# Minibinder edits against DNA polymerase III subunit chi

The target is DNA polymerase III subunit chi from Chlamydiota.

Target sequence: MKVIYFQVKNAGEKLKKIVQIATLHFEKGEPLLILAPNASAAVYLDALLWSSPQESFLPHEIDQSELLALTAQKINVNSASAVLNLCQETVGISLSPQLIYEFEDLSFPETQQAFKKRFGDYRQRNFTLILENLN

Starting binder sequence: SYTVEEYRAMIRALVDQLRELRRVYKEGLAALSSKEERKAFKKEVMAIKKELVDAYIEVSARKRALEAAQQ

Structure prediction before any mutation:
């Protein structure tokens, strides 16, 4: 199981990376599951992905999309092998991911502490941790 | 009225059309050298995108409503 980390310094950089990852999956036709920390965050991101950037072509849906799905329910609603984690906790093995996208979010001390905990937990589980740039 | 599976097929077709539109957009922008031509092309593509996105949202909502009624 592979974990790819992206370092982001603020919410703008994080959104840009989310859009880049989702675009890659959209172009390839490969399902992506985006885990939101709660229902309000899922609704916020859903609305944001329709408007940012304005030239976005990313068809997506909360809970019911075959390709780009957002969920706060901690279940694999679209049977994706790739999971983008926006939660404070690690991705559960019950989601059966082959690939996890993770953020090293430097915007606040709290996000940095959460990153360190998730990184340690994945290492303890002997996951492969890599840095990848989607430029 | 359509079944859930028929709605899924319609959604997949709309996703395929959006993917093709994105490919055409990227290639068209790369082929155009004039700022005015690129602006006009963007406007045309975004109008088509709006139609496809509106259709995607509507079909997805109808599928969701049918699934809820069957639960």
């Amino acid at each position: 199981m592979k974990v790819i980390y992206f370092q982001v310094k603020n919410a703008g950089e994080k959104l840009k990376k989310i859009v880049q990852i989702a675009t890659l999956h959209f172009e390839k036709g490969e399902p992506l599951l985006i885990l939101a920390p709660n229902a309000s965050a899922a609704v916020y991101l859903d609305a944001l992905l329709w408007s940012s950037p304005q030239e976005s072509f990313l068809p997506h849906e909360i809970d019911q999309s075959e390709l780009l799905a957002l969920t706060a329910q901690k279940i694999n609603v679209n049977s994706a092998s790739a999971v983008l984690n926006l939660c404070q906790e690690t991705v559960g093995i019950s989601l059966s991911p082959q690939l996890i996208y993770e953020f090293e979010d430097l915007s606040f001390p709290e996000t940095q502490q959460a990153f360190k905990k998730r990184f340690g937990d994945y290492r303890q589980r002997n996951f492969t941790l890599i840095l990848e740039n989607l430029n | 009225s359509y079944t859930v599976e028929e709605y899924r097929a319609m959604i997949r077709a709309l996703v395929d059309q959006l993917r093709e539109l994105r490919r055409v957009y990227k290639e068209g922008l790369a082929a155009l050298s004039s700022k005015e031509e690129r602006k006009a092309f963007k406007k045309e593509v975004m109008a088509i995108k709006k139609e496809l996105v509106d259709a995607y949202i509507e079909v997805s909502a109808r599928k969701r409503a049918l699934e809820a009624a069957q639960q």

All structures and binding changes here are computed predictions, and none has been checked by measurement.

## Mutant 1: Y56W

Y56, on the binder's second helix, rests against target W50, P59 and H60. Predicted binding with Y56W worsens, and the parent sequence stays. The mutant cannot be placed reliably on the target, perhaps because the double ring is too large for this site.

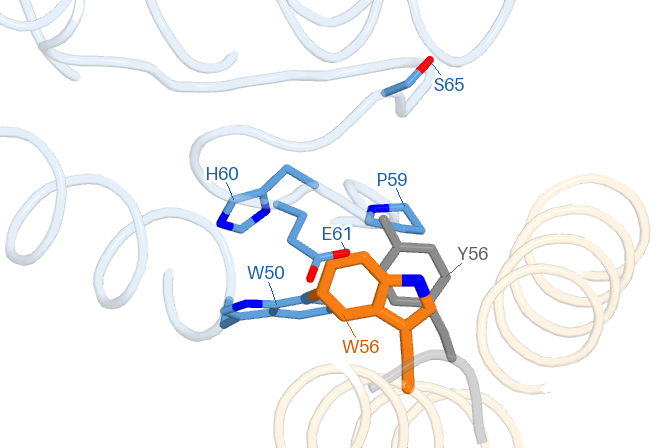
Y56W near target W50, P59 and H60, with the old side chain gray, the new one orange and target residues blue. Each close-up shows one of several predicted models, with close polar atoms joined by dashes; the text follows the consensus of the predictions, so the two can differ.

## Mutant 2: M46Q

M46, also on helix 2, lies against target E55 and F57. Under M46Q, the computed affinity moves downward, so methionine is kept. The binding mode becomes uncertain. A polar amide probably covers the phenyl ring less well than methionine does.

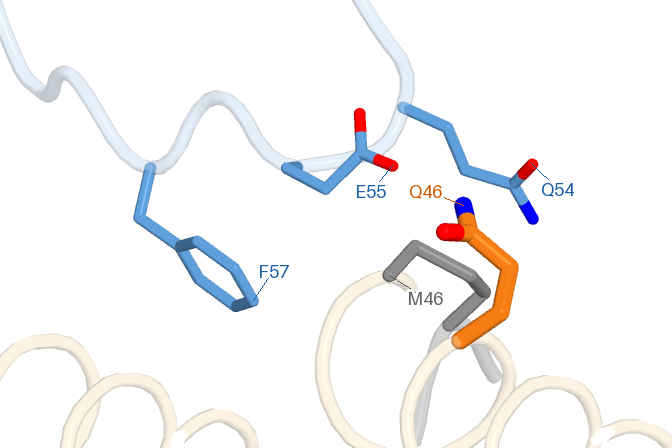
M46Q with target Q54, E55 and F57.

## Mutant 3: L18F

L18, on helix 1, touches only target P59. Incorporating L18F is expected to boost affinity, and this mutant becomes the parent sequence.

F18 reaches target F26, W50 and F57 as well as P59. Elsewhere, binder M46 meets target Q54, and binder K49 hydrogen-bonds to the backbone of target W50. The ring likely fills an aromatic hollow that leucine left partly empty.

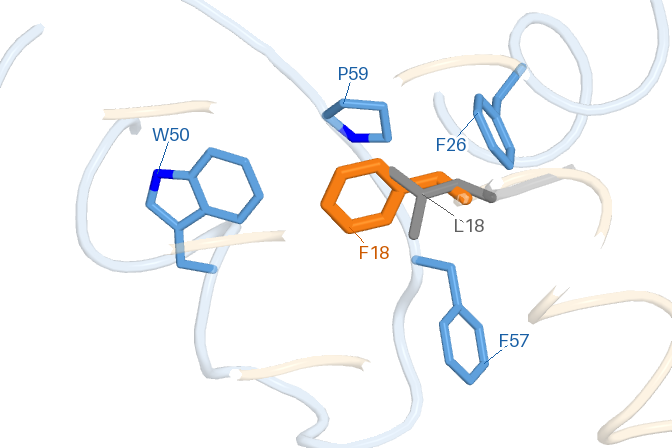
L18F among target F26, W50, F57 and P59.

## Mutant 4: L21F

L21, a turn further along helix 1, leans on target F57. Modelled binding with L21F worsens, and the edit is dropped. F21 touches the same F57 and nothing new, so the contacts leave the decline unexplained.

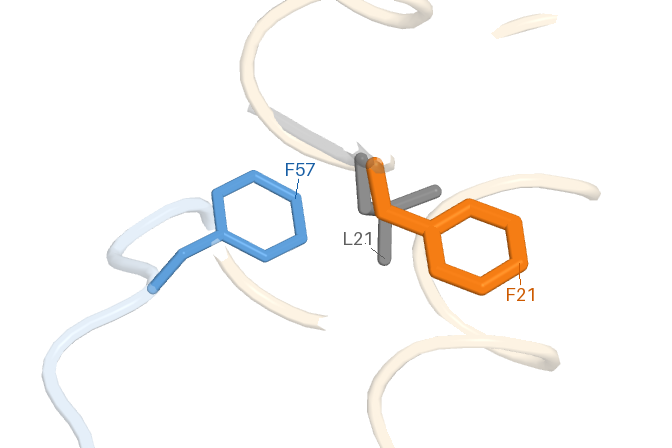
L21F beside target F57.

## Mutant 5: Y56L

This edit puts a branched aliphatic chain in place of the helix 2 tyrosine that meets target W50, P59 and H60. Under Y56L, predicted affinity moves sharply downward, and the parent sequence is unchanged. No dependable complex emerges. Together with Y56W, this suggests that the site prefers a flat ring of moderate size.

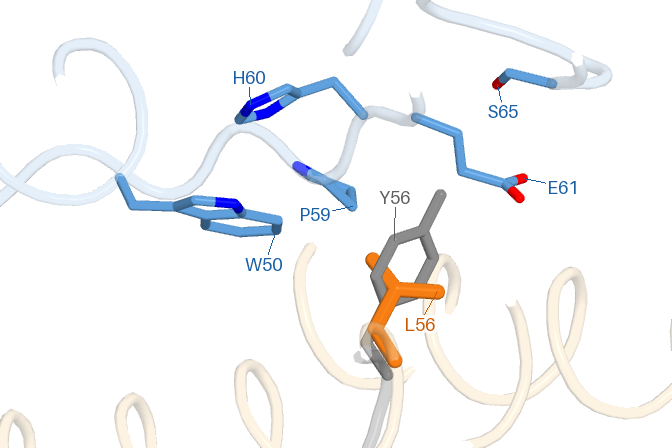
Y56L near target W50, P59 and H60.

## Mutant 6: V53K, Y56H

On helix 2, V53 touches target W50, while Y56 touches target W50, P59 and H60. Incorporating V53K and Y56H is predicted to boost affinity, and both enter the parent sequence.

K53 stays against W50, and H56 keeps the tyrosine's partners while adding target E61. Binder S60 settles against E61 and binder E67 against target Q64, though binder K49 loses its bond to the W50 backbone. A small polar ring may suit this partly acidic surface, but neither edit can be credited separately.

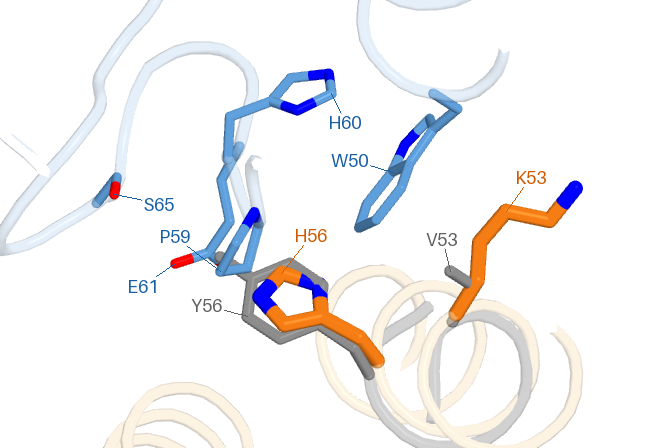
Y56H and V53K with target W50, P59, H60 and E61.

## Mutant 7: V15I, K42Y, R64W

V15, on helix 1, contacts target F26 and P59. On helix 2, K42 forms a salt bridge with target E55, and R64 hydrogen-bonds to the backbone of target I62. Computed binding with V15I, K42Y and R64W worsens greatly, and none is kept.

The binder's placement is unresolved. Removing positive charges that face acidic target loops could be responsible, although the individual effects are unknown.

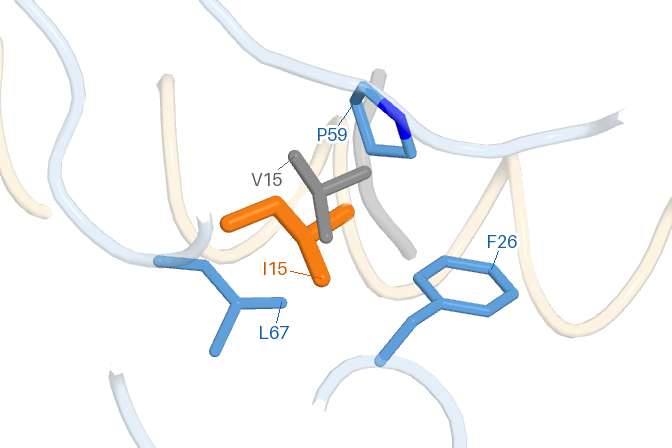
V15I near target F26, P59 and L67.

## Mutant 8: V15F, L21K

Both sites are on helix 1, V15 against target F26 and P59 and L21 against target F57. Under V15F and L21K, the modelled affinity falls steeply, so the parent sequence stands.

The binder shifts on the target. F15 adds target E27, but K21 finds no lasting partner. Binder F18 trades target W50 and P59 for S56, and binder R12 loses its salt bridge to target E66. New bonds from binder K49 to the target backbone apparently cannot offset the disturbed core, which either edit might cause.

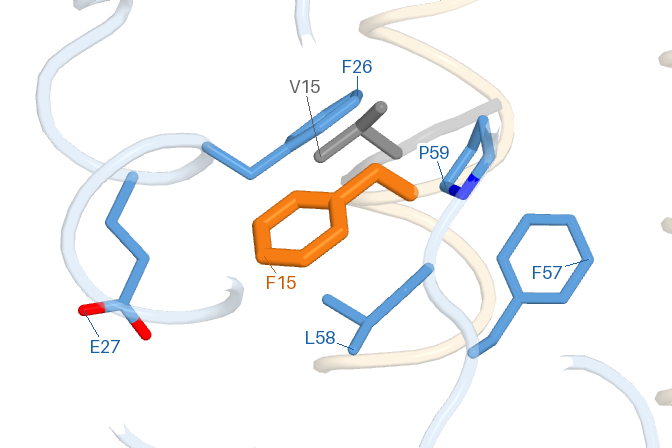
V15F with target F26, E27, F57 and P59, the old binder laid onto the new pose.

## Mutant 9: S60V

S60, on helix 2, sits against target E61 and hydrogen-bonds to it. Incorporating S60V is expected to reduce affinity greatly, and serine stays.

V60 touches target E61 and Q64 but has no hydroxyl to offer. Binder H56 moves from target E61 to a bond with E66, and binder K63 bonds to Q64, while binder R12 loses E66 and binder I57 loses target W50. A branched nonpolar group is probably a poor neighbor for the E61 carboxylate.

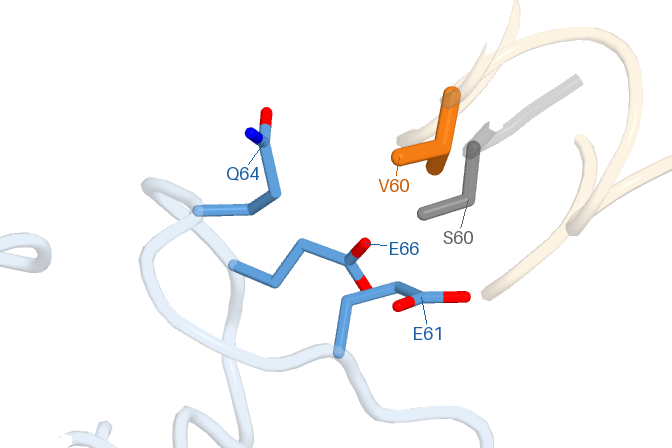
S60V with target E61, Q64 and E66.

## Mutant 10: R8G, F18R

On helix 1, R8 only grazes target E66, whereas F18 nestles among target F26, W50, F57 and P59. Predicted binding with R8G and F18R worsens markedly, and both are discarded.

G8 makes no stable contact. R18 retains the phenylalanine's neighbors and bonds to the F57 backbone, while polar contacts around target E61, Q64 and E66 rearrange. Burying a charge among rings may be costly, and glycine may also loosen the helix.

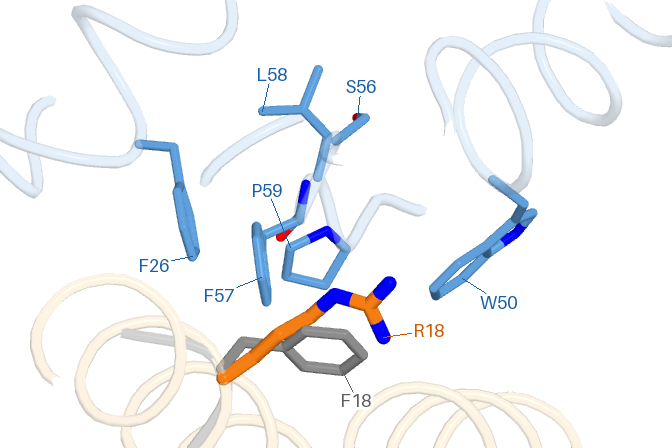
F18R among target F26, W50, F57 and P59.

## Mutant 11: V15Y

V15 presents a short helix 1 side chain to target F26 and P59. Under V15Y, the computed affinity moves upward, giving a new parent sequence.

Y15 keeps both partners, reaches target L67, and hydrogen-bonds to target E66 and the L67 backbone. Binder R19 and R22 gain contact with target E27 and T23, respectively, and binder K49 regains the target W50 backbone. Binder R12 and K42 lose their salt bridges, and binder H56 leaves W50. Tyrosine seems to fit because its ring covers nonpolar surface while its hydroxyl reaches polar groups beyond.

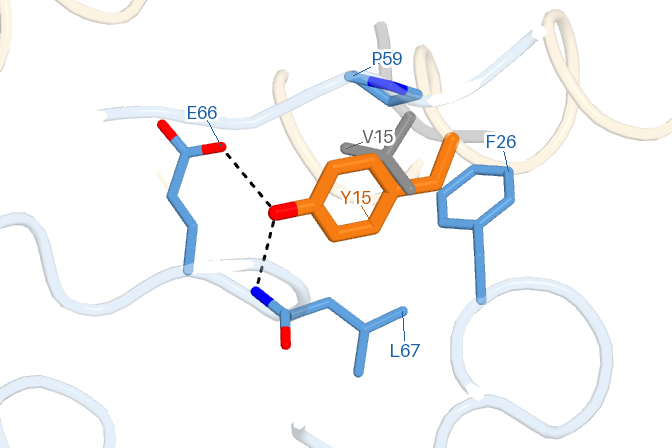
V15Y with target F26, P59, E66 and L67.

## Mutant 12: R22Y, E67Q

R22, on helix 1, touches target T23 and F57 and forms a salt bridge with target E27. Binder E67, near the end of helix 2, has no persistent partner. Incorporating R22Y and E67Q is predicted to reduce affinity sharply, so neither is carried forward.

The model gives no trustworthy arrangement of the chains. Losing the arginine next to E27 is the likelier cause, though the edits are not separated.

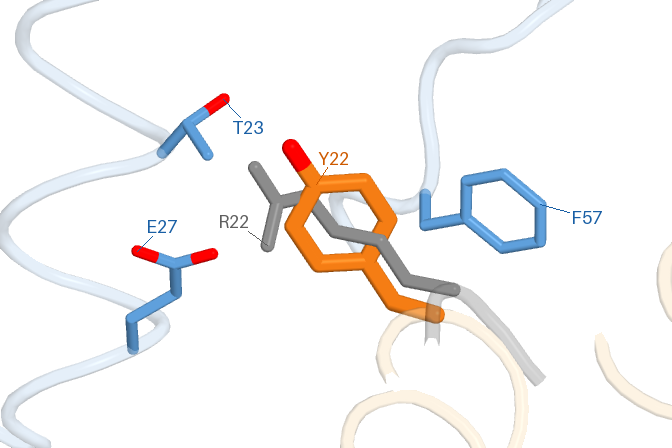
R22Y near target T23, E27 and F57.

## Mutant 13: Y15W, L21K, K53E

On helix 1, Y15 contacts target F26, P59, E66 and L67, and L21 contacts target F57. On helix 2, K53 lies along target W50. Modelled binding with Y15W, L21K and K53E worsens severely, and the parent sequence is retained.

The complex is too uncertain to read contacts from. Extra bulk at binder position 15, or either new charge beside a target ring, could be at fault.

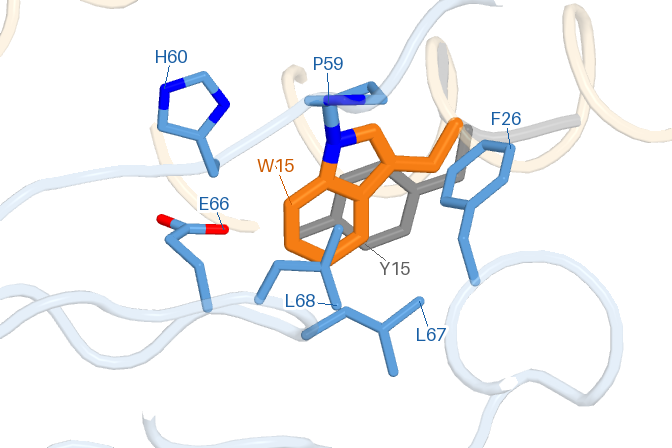
Y15W near target F26, P59, E66 and L67.

## Mutant 14: R22L, K49R, R64T

R22, on helix 1, meets target T23, E27 and F57. On helix 2, K49 bonds to the backbone of target W50, Q54 and S56 and touches W50 and F57, while R64 pairs with target E61 and touches Q64. Under R22L, K49R and R64T, expected affinity drops a long way, and all are set aside.

L22 keeps only F57, R49 loses the bond to Q54, and T64 bonds to Q64 but gives up E61. Binder R19, M46 and H56 also lose interactions. The missing salt bridges plausibly contribute, but no single edit can be blamed.

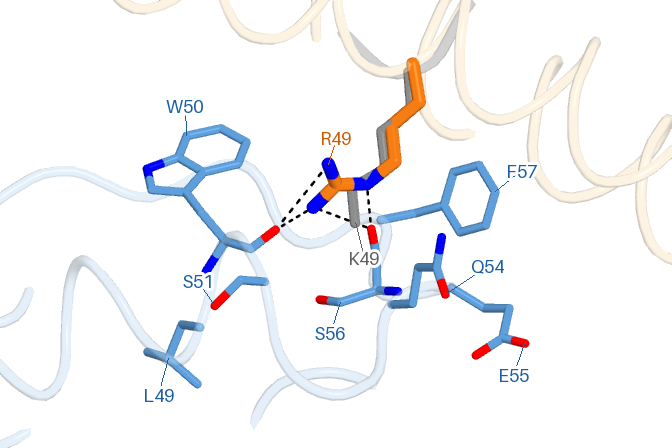
K49R with target W50, Q54, S56 and F57.

## Mutant 15: K26L, K53N, H56Y

Binder K26, on helix 1, now has no regular target contact. On helix 2, K53 touches target W50, and H56 touches target P59 and E61 and bonds to E66. Incorporating K26L, K53N and H56Y is predicted to boost affinity, and all join the parent sequence.

L26 remains unengaged. N53 rests on W50 and bonds to its backbone, while Y56 spans W50, P59 and E61 and bonds to E61. Binder I57, S60 and K63 gain interactions with target W50, E61 and E66, respectively. In exchange, binder Y15 loses its bond to E66, binder F18 leaves W50, and binder Y25 leaves target E55. Better anchoring of helix 2 may explain the gain, which belongs to the set as a whole.

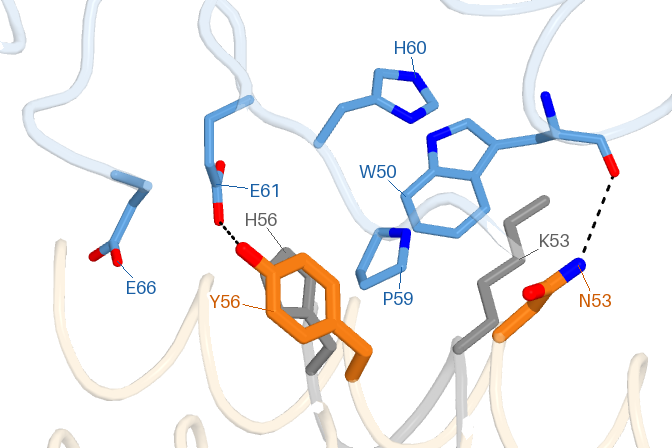
H56Y and K53N with target W50, P59, E61 and E66.

## Mutant 16: R22E

R22, on helix 1, lies against target T23 and F57. Computed binding with R22E worsens greatly, so arginine stays.

E22 still touches F57 but brings a negative charge close to target E27, and binder R19 loses its packing against that glutamate. Repulsion is the likely reason. The earlier losses with tyrosine and leucine, though mixed with other edits, also fit a preference for positive charge here.

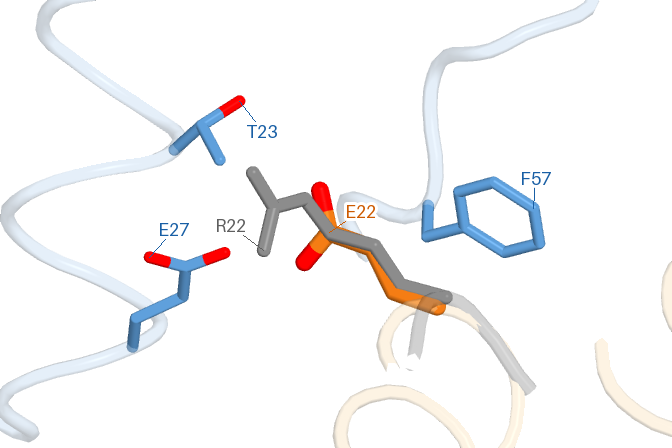
R22E with target T23, E27 and F57.

## Mutant 17: Y15D, M46Q

Y15, on helix 1, covers target F26, P59 and L67, and M46, on helix 2, touches target Q54. Under Y15D and M46Q, predicted affinity moves downward, and the parent sequence holds.

D15 reaches only F26, Q46 has no consistent contact, and binder Y56 loses its bond to target E61. Both edits give up nonpolar surface and may share the cost, since M46Q alone was unfavorable in the starting design.

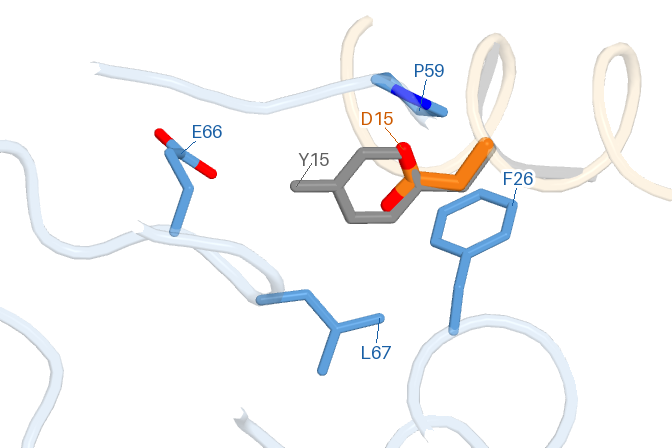
Y15D with target F26, P59, E66 and L67.

## Mutant 18: Y15L, M46T, R64K

Y15 again starts against target F26, P59 and L67, and M46 against target Q54. R64, late in helix 2, forms a salt bridge with target E61 and touches Q64. Incorporating Y15L, M46T and R64K is expected to reduce affinity substantially, and none is adopted.

No well-defined binding mode results. Each replacement is smaller than the original, so lost reach is a possible explanation.

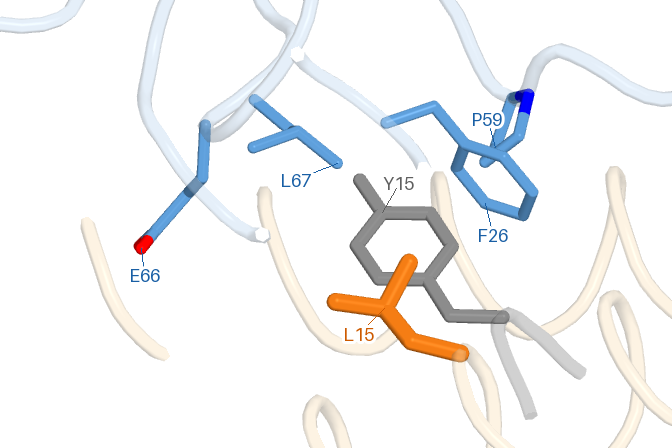
Y15L near target F26, P59, E66 and L67.

## Mutant 19: A13E

A13, on helix 1, makes no sustained contact with the target. Predicted binding with A13E holds about level, and the parent sequence is left as it is. E13 is likewise unengaged, which probably explains why the added charge is tolerated.

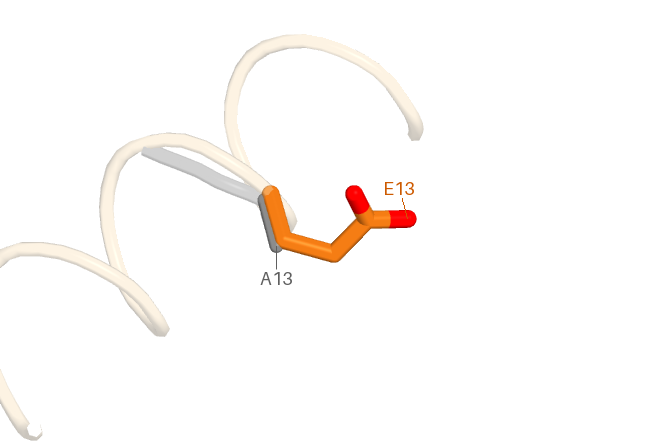
A13E, with no target residue close enough to be drawn.

## The final design

Mutant 15 is the best design overall, with a confidently modelled interface and far better predicted binding than the start. It carries V15Y, L18F, K26L and V53N, with position 56 back at tyrosine.

Final binder sequence: SYTVEEYRAMIRALYDQFRELRRVYLEGLAALSSKEERKAFKKEVMAIKKELNDAYIEVSARKRALEAAQQ

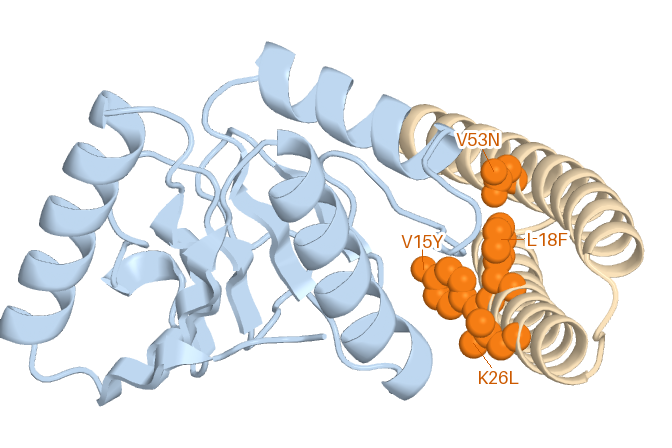
The whole final complex, with the target pale blue, the binder pale orange and side chains that differ from the start as orange spheres.

## What the predictions favor

The predictions favor a nonpolar core over target F26, F57 and P59. Binder F18 and Y15 have the clearest support, each having improved predicted binding as a lone edit. Binder L21, Y25, V45 and K49 surround target F57, with K49 also bonding to the loop backbone. Leucine is preferred to phenylalanine at binder position 21, and methionine to glutamine at 46.

Target W50 is covered by binder N53, Y56 and I57. Position 56 appears to want a single ring with a polar group, as tyrosine or histidine provides, rather than leucine or tryptophan.

The acidic rim calls for hydrogen-bond donors and positive charge: binder R19 and R22 near target E27, binder S60 and R64 at target E61, and binder K63 at target E66. The predictions argue against an acid at binder position 22 and against valine in place of the serine at 60. Less certainly, since these edits came with others, they disfavor charged residues at core binder positions 15, 18 and 21.